Edits to a minibinder against a bacterial single-stranded DNA-binding protein

Target, a bacterial single-stranded DNA-binding protein: MLNKVIIMGRITADPELKKTASDKELTSFSVAVDQPPRNGEKKADFFRCTAWGNTAGFISKYFKKGAMILLEGSMHNDDYTDDKGVKHDGMTMTVTSASFTGERKEDASSEV

Starting binder, 63 residues: GRIRIRMRAIPRSPFPLIRRIIRRTAREAGLPEEIERAFDEAVRRVPYRDEGFVIIIEDDDDQ

The two are predicted to dock like this:
């Protein structure tokens, strides 16, 4: 019922803008989120994200591999088994909004 | 419905934006006091870190 996810993390590869057969724009990309260290061990979680339309255009234009991004959206379970037979407990985020993280005030005054 | 907010850390930089998203989400869900209270409590339990984070807000009925 309530399904809101907010993720901030680093993009793992340059997002590419694609079009479907029906001329709709999308981009799919992954975001790495570092966890606080536990037992001195460093971990990251990876989240698959898909954005559509203007949001896809914005992400693909302004964010590159390694960039920090702030995402708002909803999470969907989409478990699958890959070509190697490895099961993925798949959670895919459908992005409804993307923002700069405020490292700098690049777009704070111009995007409102 | 009980609200569960899951997070492990909160960054400093986008915190005002995050709070705005939380407030909007609470209003849209019709649970303004419950969600905002749960968020404020969660923020107190986690450190500030300037690395990534995940915040998940969902209905939880595991009572």
């Amino acid at each position: 019922m309530l399904n809101k996810v907010i993720i901030m993390g680093r993009i793992t590869a340059d997002p590419e803008l694609k079009k479907t057969a029906s001329d709709k724009e999308l981009t799919s990309f992954s975001v790495a989120v570092d966890q606080p260290p536990r037992n001195g061990e460093k971990k990251a979680d990876f989240f698959r994200c898909t954005a559509w339309g203007n949001t896809a255009g914005f992400i693909s234009k302004y964010f590159k591999k390694g960039a920090m991004i702030l995402l708002e959206g909803s999470m969907h379970n989409d478990d699958y088994t890959d070509d190697k037979g490895v099961k993925h407990d798949g959670m895919t985020m459908t992005v409804t909004s993307a923002s700069f993280t405020g490292e700098r005030k690049e777009d704070a005054s111009s995007e409102v | 419905g009980r609200i569960r907010i899951r997070m492990r850390a909160i960054p400093r930089s986008p915190f005002p934006l995050i709070r705005r998203i939380i407030r909007r989400t609470a209003r849209e869900a019709g649970l303004p006091e419950e969600i905002e209270r749960a968020f404020d409590e969660a923020v107190r339990r986690v450190p500030y870190r300037d690395e990534g984070f995940v915040i998940i807000i969902e209905d939880d009925d595991d009572q």

The site centers on a largely hydrophobic target strand, Lys4 to Met8. The binder's second strand pairs with it through backbone hydrogen bonds from binder residues Phe53, Ile55 and Ile57. The binder's first helix lies over the target's Lys4, Ile6, Leu70 and Glu72. Binder loops reach the target loop containing Gln35 and Pro36, and the far end of the paired strand meets the target's Met1 and Leu2.

All structures and outcomes here come from a model's predictions, and none has been measured in the laboratory. Each mutant is made from the running best and compared with it.

(1) Ala9Ser. The binder's Ala9 sits in a loop and only grazes the target's Pro36. By the model, the mutant is more likely to bind, and it becomes the running best. Serine makes the same marginal contact, so the interface does not explain the gain. Its hydroxyl may simply suit the loop's shape or exposure to water.

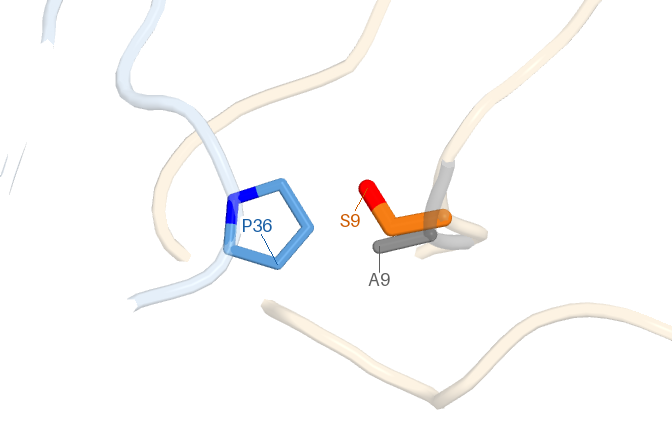
Ala9Ser beside target Pro36, with the old side chain in gray, the new one in orange and target residues in blue. Only one of the repeated predictions is pictured each time, with dashes for its possible hydrogen bonds; the description keeps to bonds found in a majority of the models.

(2) Phe53Met/Ile55Asn. Both positions lie in the binder's pairing strand. Phe53 rests against the target's Ile6, Met8 and Leu70 and shares a backbone hydrogen bond with Met8, while Ile55 bonds to the backbone of target Ile6. Predicted binding is far weaker, and the pair is discarded. The model finds no reliable placement for the binder. Asparagine is polar and favors strands much less than isoleucine does, so it could unsettle the pairing, but this mutant cannot separate the two edits.

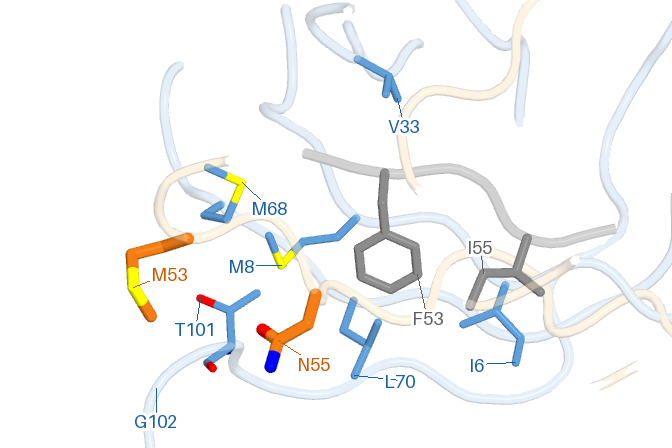
Phe53Met/Ile55Asn overlaid on the pose of the running best, with target Ile6, Met8 and Leu70 among the residues drawn.

(3) Glu58Met. Glu58, late in the same binder strand, makes only glancing contact with target Leu2. The edit is computed to be unfavorable and is not kept. Methionine comes no closer to packing against Leu2. The contacts offer no clear cause, though the edit may give up a well-solvated charge without burying the hydrophobic group that replaces it.

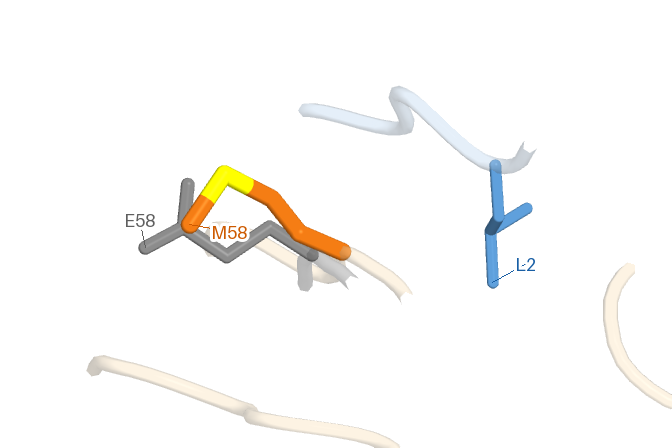
Glu58Met near target Leu2.

(4) Gln63Arg. Gln63 is the binder's last residue and has no persistent contact with the target. The substitution is predicted to be tolerated, with no real gain, so the running best stands. Arginine also finds no partner, as might be expected at a loose chain end. Nearby, binder Asp59 stops packing against target Leu2, at no evident cost.

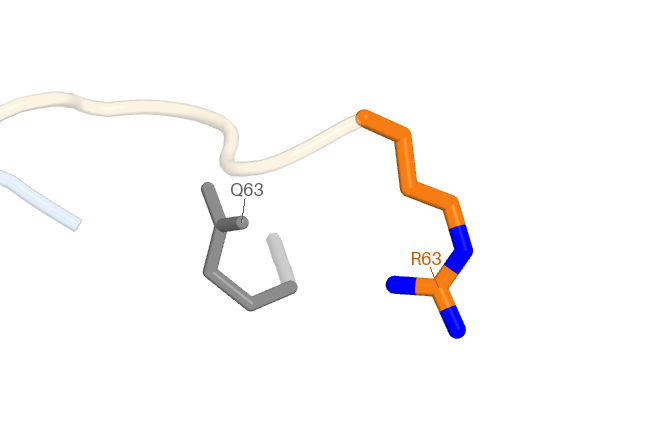
Gln63Arg with the earlier binder overlaid on the new pose and no target residue near enough to be drawn.

(5) Arg20Tyr. Arg20 belongs to the binder's first helix but does not engage the target consistently. Predicted binding is essentially unchanged, and arginine stays. Tyrosine forms no lasting contact either, which suggests that this position offers an aromatic ring little to pack against.

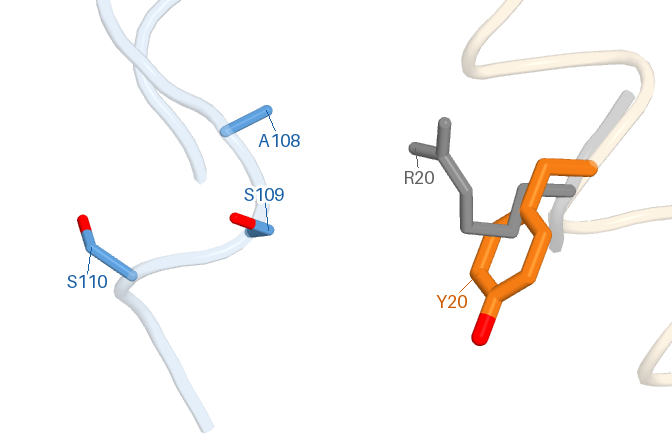
Arg20Tyr with target Ala108, Ser109 and Ser110.

(6) Ser9Lys/Phe53Leu. The binder's Ser9 skims target Pro36, and its Phe53 covers the hydrophobic patch of target Ile6, Met8 and Leu70. The model rates this mutant much less likely to bind, and neither edit is retained. The binder's position becomes too uncertain for new contacts to be read. A long, charged lysine may fit poorly where a small residue sat, or it may be tolerated badly alongside a smaller side chain at 53. Neither edit can be blamed alone.

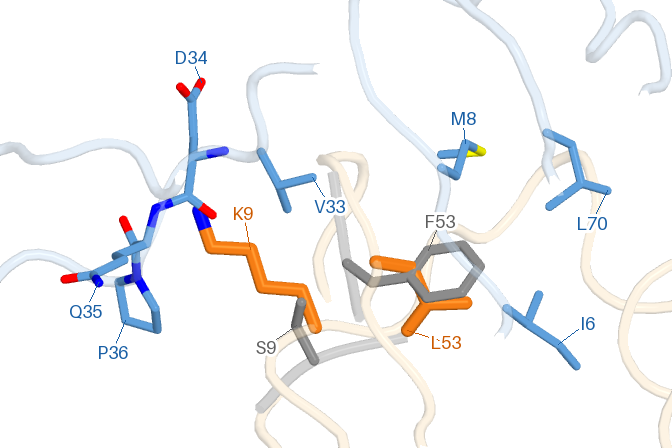
Ser9Lys/Phe53Leu with target Ile6, Met8, Pro36 and Leu70 among the residues drawn.

(7) Pro14Leu. In the running best, Pro14 lies in the loop before the binder's first helix and contacts the target's Met8 and Thr101. This edit is predicted to be advantageous and is carried forward. Leucine keeps both partners, while binder Pro11 loses its contact with target Met8. A larger, more adaptable hydrophobic side chain probably covers that methionine better, and removing the proline may also let the loop relax.

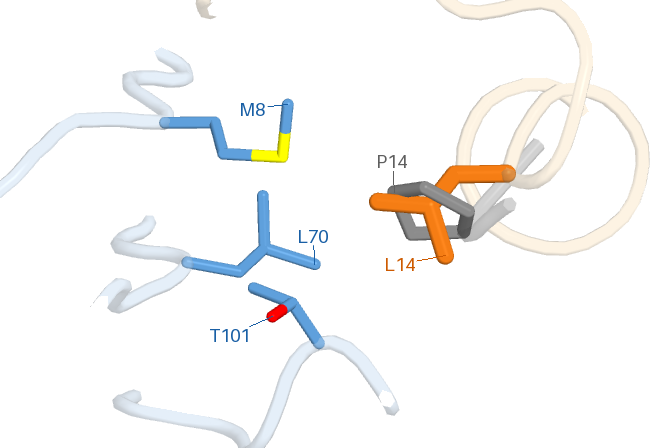
Pro14Leu with target Met8, Leu70 and Thr101.

(8) Arg24Lys/Phe53Tyr. Arg24, in the binder's first helix, forms a salt bridge with target Glu72, and binder Phe53 still occupies the hydrophobic patch. Together the edits are predicted to be severely damaging, so the running best is unchanged. No dependable pose emerges. Lysine preserves the charge at 24, whereas tyrosine brings a hydroxyl into nonpolar surroundings, where it may lack both room and a hydrogen-bond partner. That makes tyrosine the likelier cause, although it is not tested alone.

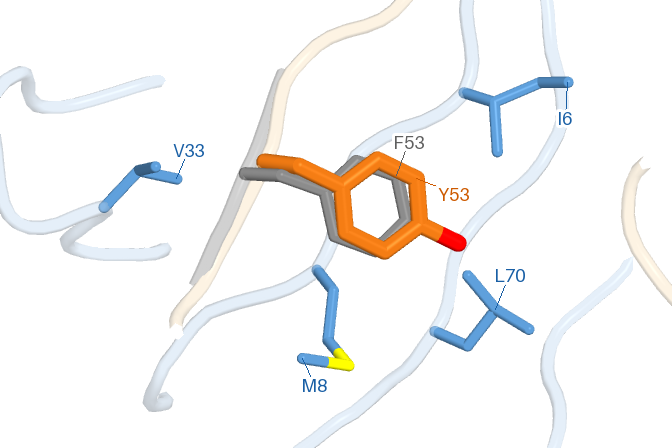
The Phe53Tyr edit with target Ile6, Met8, Val33 and Leu70.

(9) Arg8Ile. The binder's loop residue Arg8 now hydrogen-bonds to target Gln35 and lies along Gln35 and Pro36, close to the like charge of target Arg38. With isoleucine, predicted binding is weaker, and the edit is dropped. Ile8 contacts only Pro36, and binder Asp59 also loses its packing on target Met1. Relief from charge repulsion is apparently not enough, and a short, branched side chain may suit this loop less well than a long, flexible one.

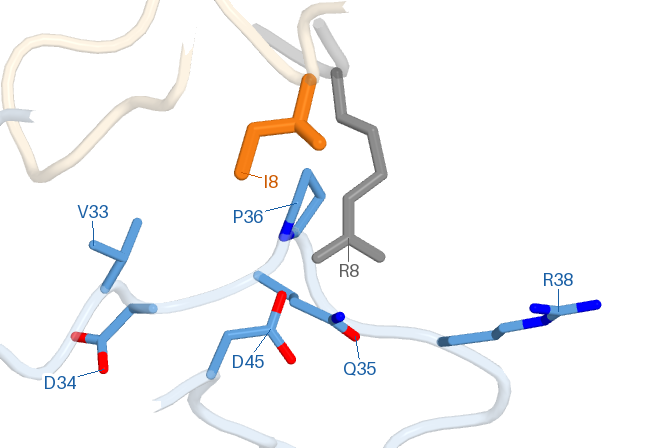
Arg8Ile with target Gln35, Pro36, Arg38 and Asp45 among the residues drawn.

(10) Arg8Ser. The same binder arginine, lying against target Gln35 and Pro36, is replaced by a small polar residue. By the model, this mutant is less likely to bind, so Arg8 remains. Serine scarcely reaches Pro36 and loses Gln35 altogether. Since a hydrophobic and a polar replacement both do worse, their shared shortness is a more plausible cause than polarity.

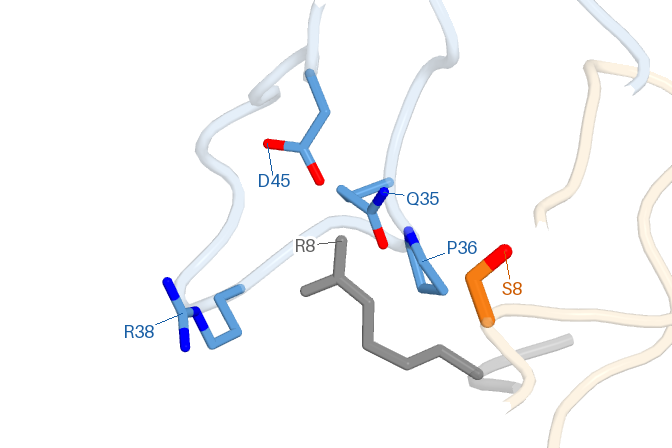
Arg8Ser with target Gln35, Pro36, Arg38 and Asp45.

(11) Leu17Arg/Arg49Tyr. Leu17, in the binder's first helix, leans on target Leu70, and the binder's loop residue Arg49 lies against target Gln35 and Pro36. The combination is computed to be favorable and becomes the running best. Arg17 gives up Leu70 but hydrogen-bonds to the target's Ser99 and the backbone of its Phe100. Tyr49 spreads across target Asp34, Gln35 and Pro36 and bonds to the Gln35 backbone. Elsewhere, binder Ile3 gains target Leu2 and binder Phe53 gains target Ile7. Binder Val54 leaves target Val33, and binder Glu51 no longer sits near the like-charged target Asp34. Arginine has the reach to find exposed backbone, and aromatic rings pack well against proline, so either edit or both could supply the gain.

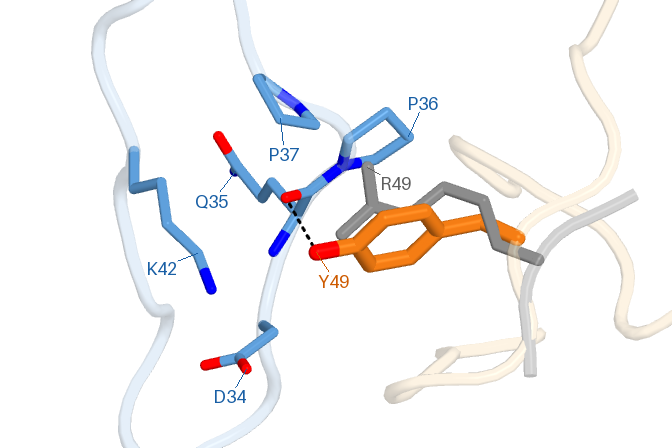
The Arg49Tyr edit with target Asp34, Gln35, Pro36, Pro37 and Lys42.

(12) Phe53Met/Asp59Pro. Binder Phe53 now contacts the target's Ile6, Ile7, Met8 and Leu70. At the other end of the strand, binder Asp59 touches target Met1 and Leu2 and hydrogen-bonds to the Leu2 backbone. Predicted binding is stronger, and both edits are kept. Met53 lets go of Leu70 but retains the other partners and the backbone bond to Met8. Pro59, which has no amide hydrogen to donate, contacts only Met1. Binder Glu51 gains a salt bridge with target Arg10 and binder Pro11 returns to target Met8, while binder Ile3 leaves target Leu2. Flexible methionine may let the strand settle, or proline may stiffen its end, but the credit cannot be divided. Because Met53 is acceptable here, Ile55Asn becomes the main suspect in mutant 2, allowing for the different background.

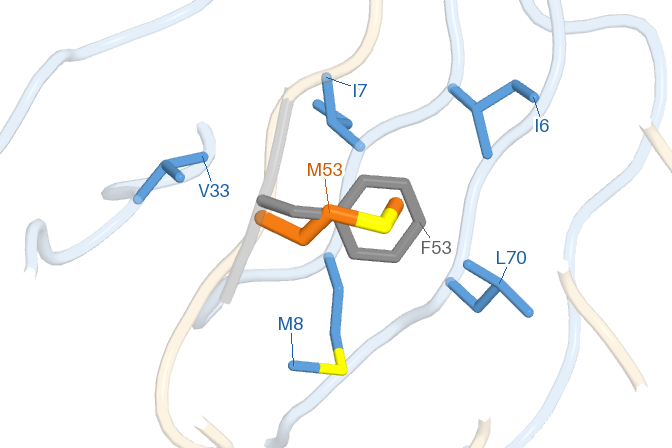
The Phe53Met edit with target Ile6, Ile7, Met8, Val33 and Leu70.

(13) Ile35Val. Ile35, in the binder's second helix, is at the very edge of contact with target Leu2. The edit is computed to be neutral and is not adopted. Valine brushes Leu2 in the same way, so the lost carbon probably contributes little to the interface.

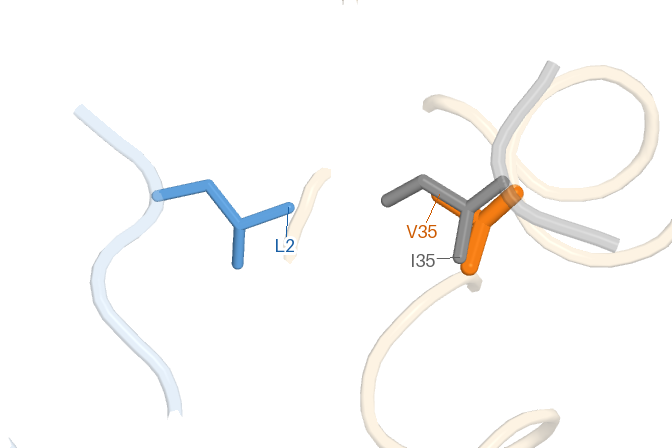
Ile35Val near target Leu2.

(14) Arg24Lys. Binder Arg24 pairs with target Glu72 but also lies near the positive charge of target Lys4. By the model, the mutant is about as likely to bind as the running best, which keeps its arginine. Lysine makes no stable target contact, so the lost attraction and the lost repulsion may roughly cancel. This result also points further toward Phe53Tyr as the problem in mutant 8.

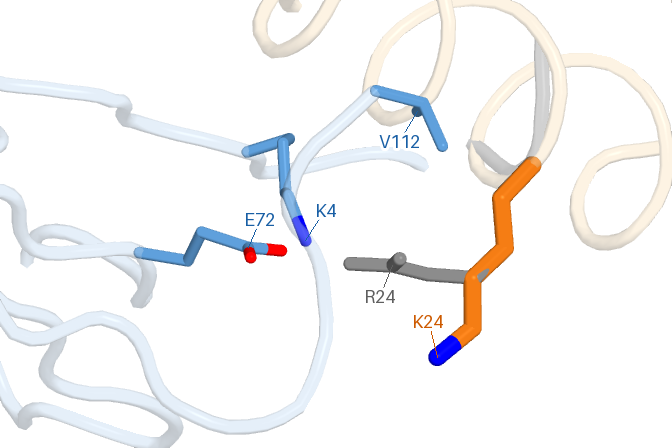
Arg24Lys with target Lys4, Glu72 and Val112.

(15) Arg8Met. In the current pose, binder Arg8 lies against target Gln35 and forms a salt bridge with target Asp45. Methionine is predicted to be tolerated, but it brings no advantage and is not carried forward. It loses both interactions and only grazes target Pro36, so the charge appears dispensable. A long, unbranched side chain may be what this loop prefers. However, serine has the same slight contact and does worse, in an earlier background, so contacts alone do not explain the difference.

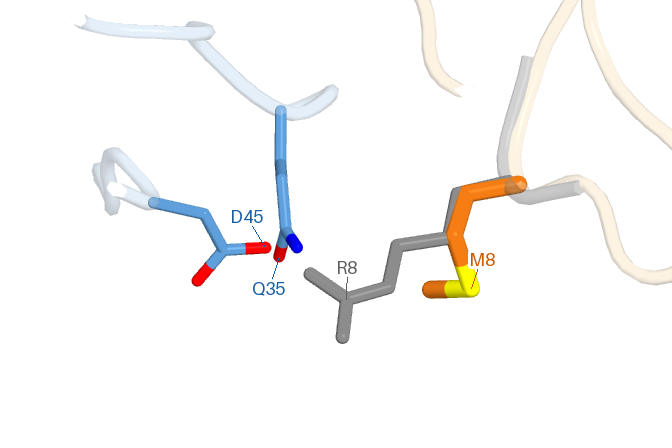
Arg8Met with target Gln35 and Asp45.

(16) Arg20Ile. Binder Arg20 still has no regular partner on the target. The edit makes little difference to predicted binding and is set aside. Isoleucine, like tyrosine before it, stays out of the interface, consistent with a position that contributes little.

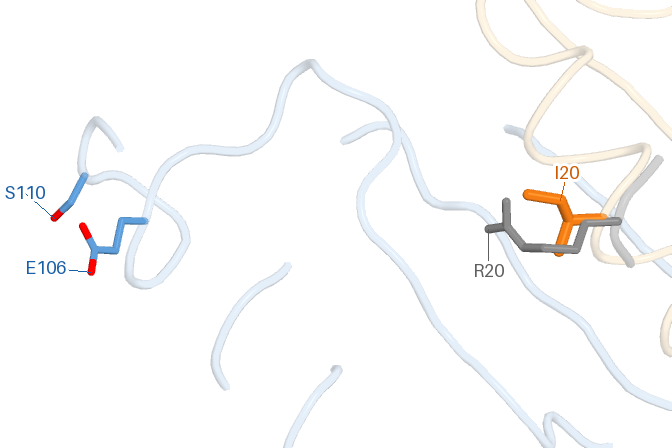
Arg20Ile with target Glu106 and Ser110.

(17) Met53Leu/Ile56Val. Binder Met53 packs against the target's Ile6, Ile7 and Met8, and binder Ile56 lightly touches target Lys4 and Val5. The pair is computed to be neither favorable nor unfavorable, and the running best is retained. Leu53 keeps only Met8, including the backbone bond, while Val56 packs against Val5. Binder Pro11 again loses target Met8. The strand pairing seems to accommodate these conservative hydrophobic changes, possibly with one offsetting the other. Leucine's acceptability here shifts suspicion in mutant 6 toward Ser9Lys, without proving it.

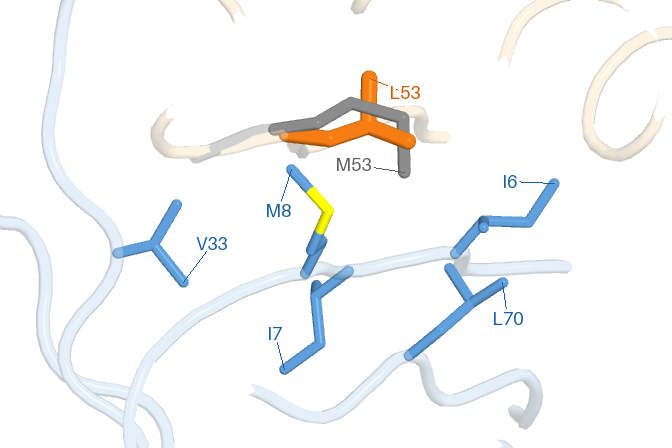
The Met53Leu edit with target Ile6, Ile7, Met8, Val33 and Leu70.

The overall best is mutant 12, which carries Ala9Ser/Pro14Leu/Leu17Arg/Arg49Tyr/Phe53Met/Asp59Pro. Its predicted binding is far stronger than that of the starting binder, and its interface is modelled with confidence.

Final binder: GRIRIRMRSIPRSLFPRIRRIIRRTAREAGLPEEIERAFDEAVRRVPYYDEGMVIIIEPDDDQ

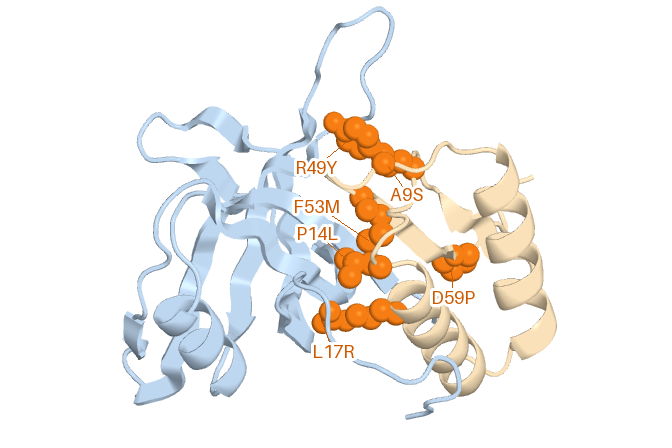
The whole final complex, with the target in pale blue, the binder in pale orange and side chains that differ from the start as orange spheres.

The predictions favor a binder built around strand pairing, with binder positions 53, 55 and 57 bonded to the backbone of target Met8, Ile6 and Lys4. This strand suits nonpolar side chains. Methionine, phenylalanine and leucine are each accommodated at 53 in some background, and binder Val54 covers target Ile7 and Phe47. Binder Leu14 adds favorable hydrophobic cover over target Met8 and Thr101. Binder Ile21 and Thr25, which were never varied, pack against target Ile6 and Lys4, respectively.

At the edges, the predictions favor binder Arg17 reaching the backbone of target Phe100, together with binder Tyr49 lying along target Asp34 to Pro37. Proline at binder position 59 is favored in company with Met53. The binder's loop does best with serine at 9 and a long side chain, arginine or methionine, at 8. The salt bridges from binder positions 8 and 24 appear individually optional, and the edits tried at 20, 35 and 63 change little.

The predictions argue against isoleucine or serine at binder position 8 and methionine at 58. The largest predicted losses accompany Asn55, Tyr53 and Lys9, each seen only alongside a second edit. The cautious course is to keep polar groups out of the hydrophobic strand contact and to keep position 9 small.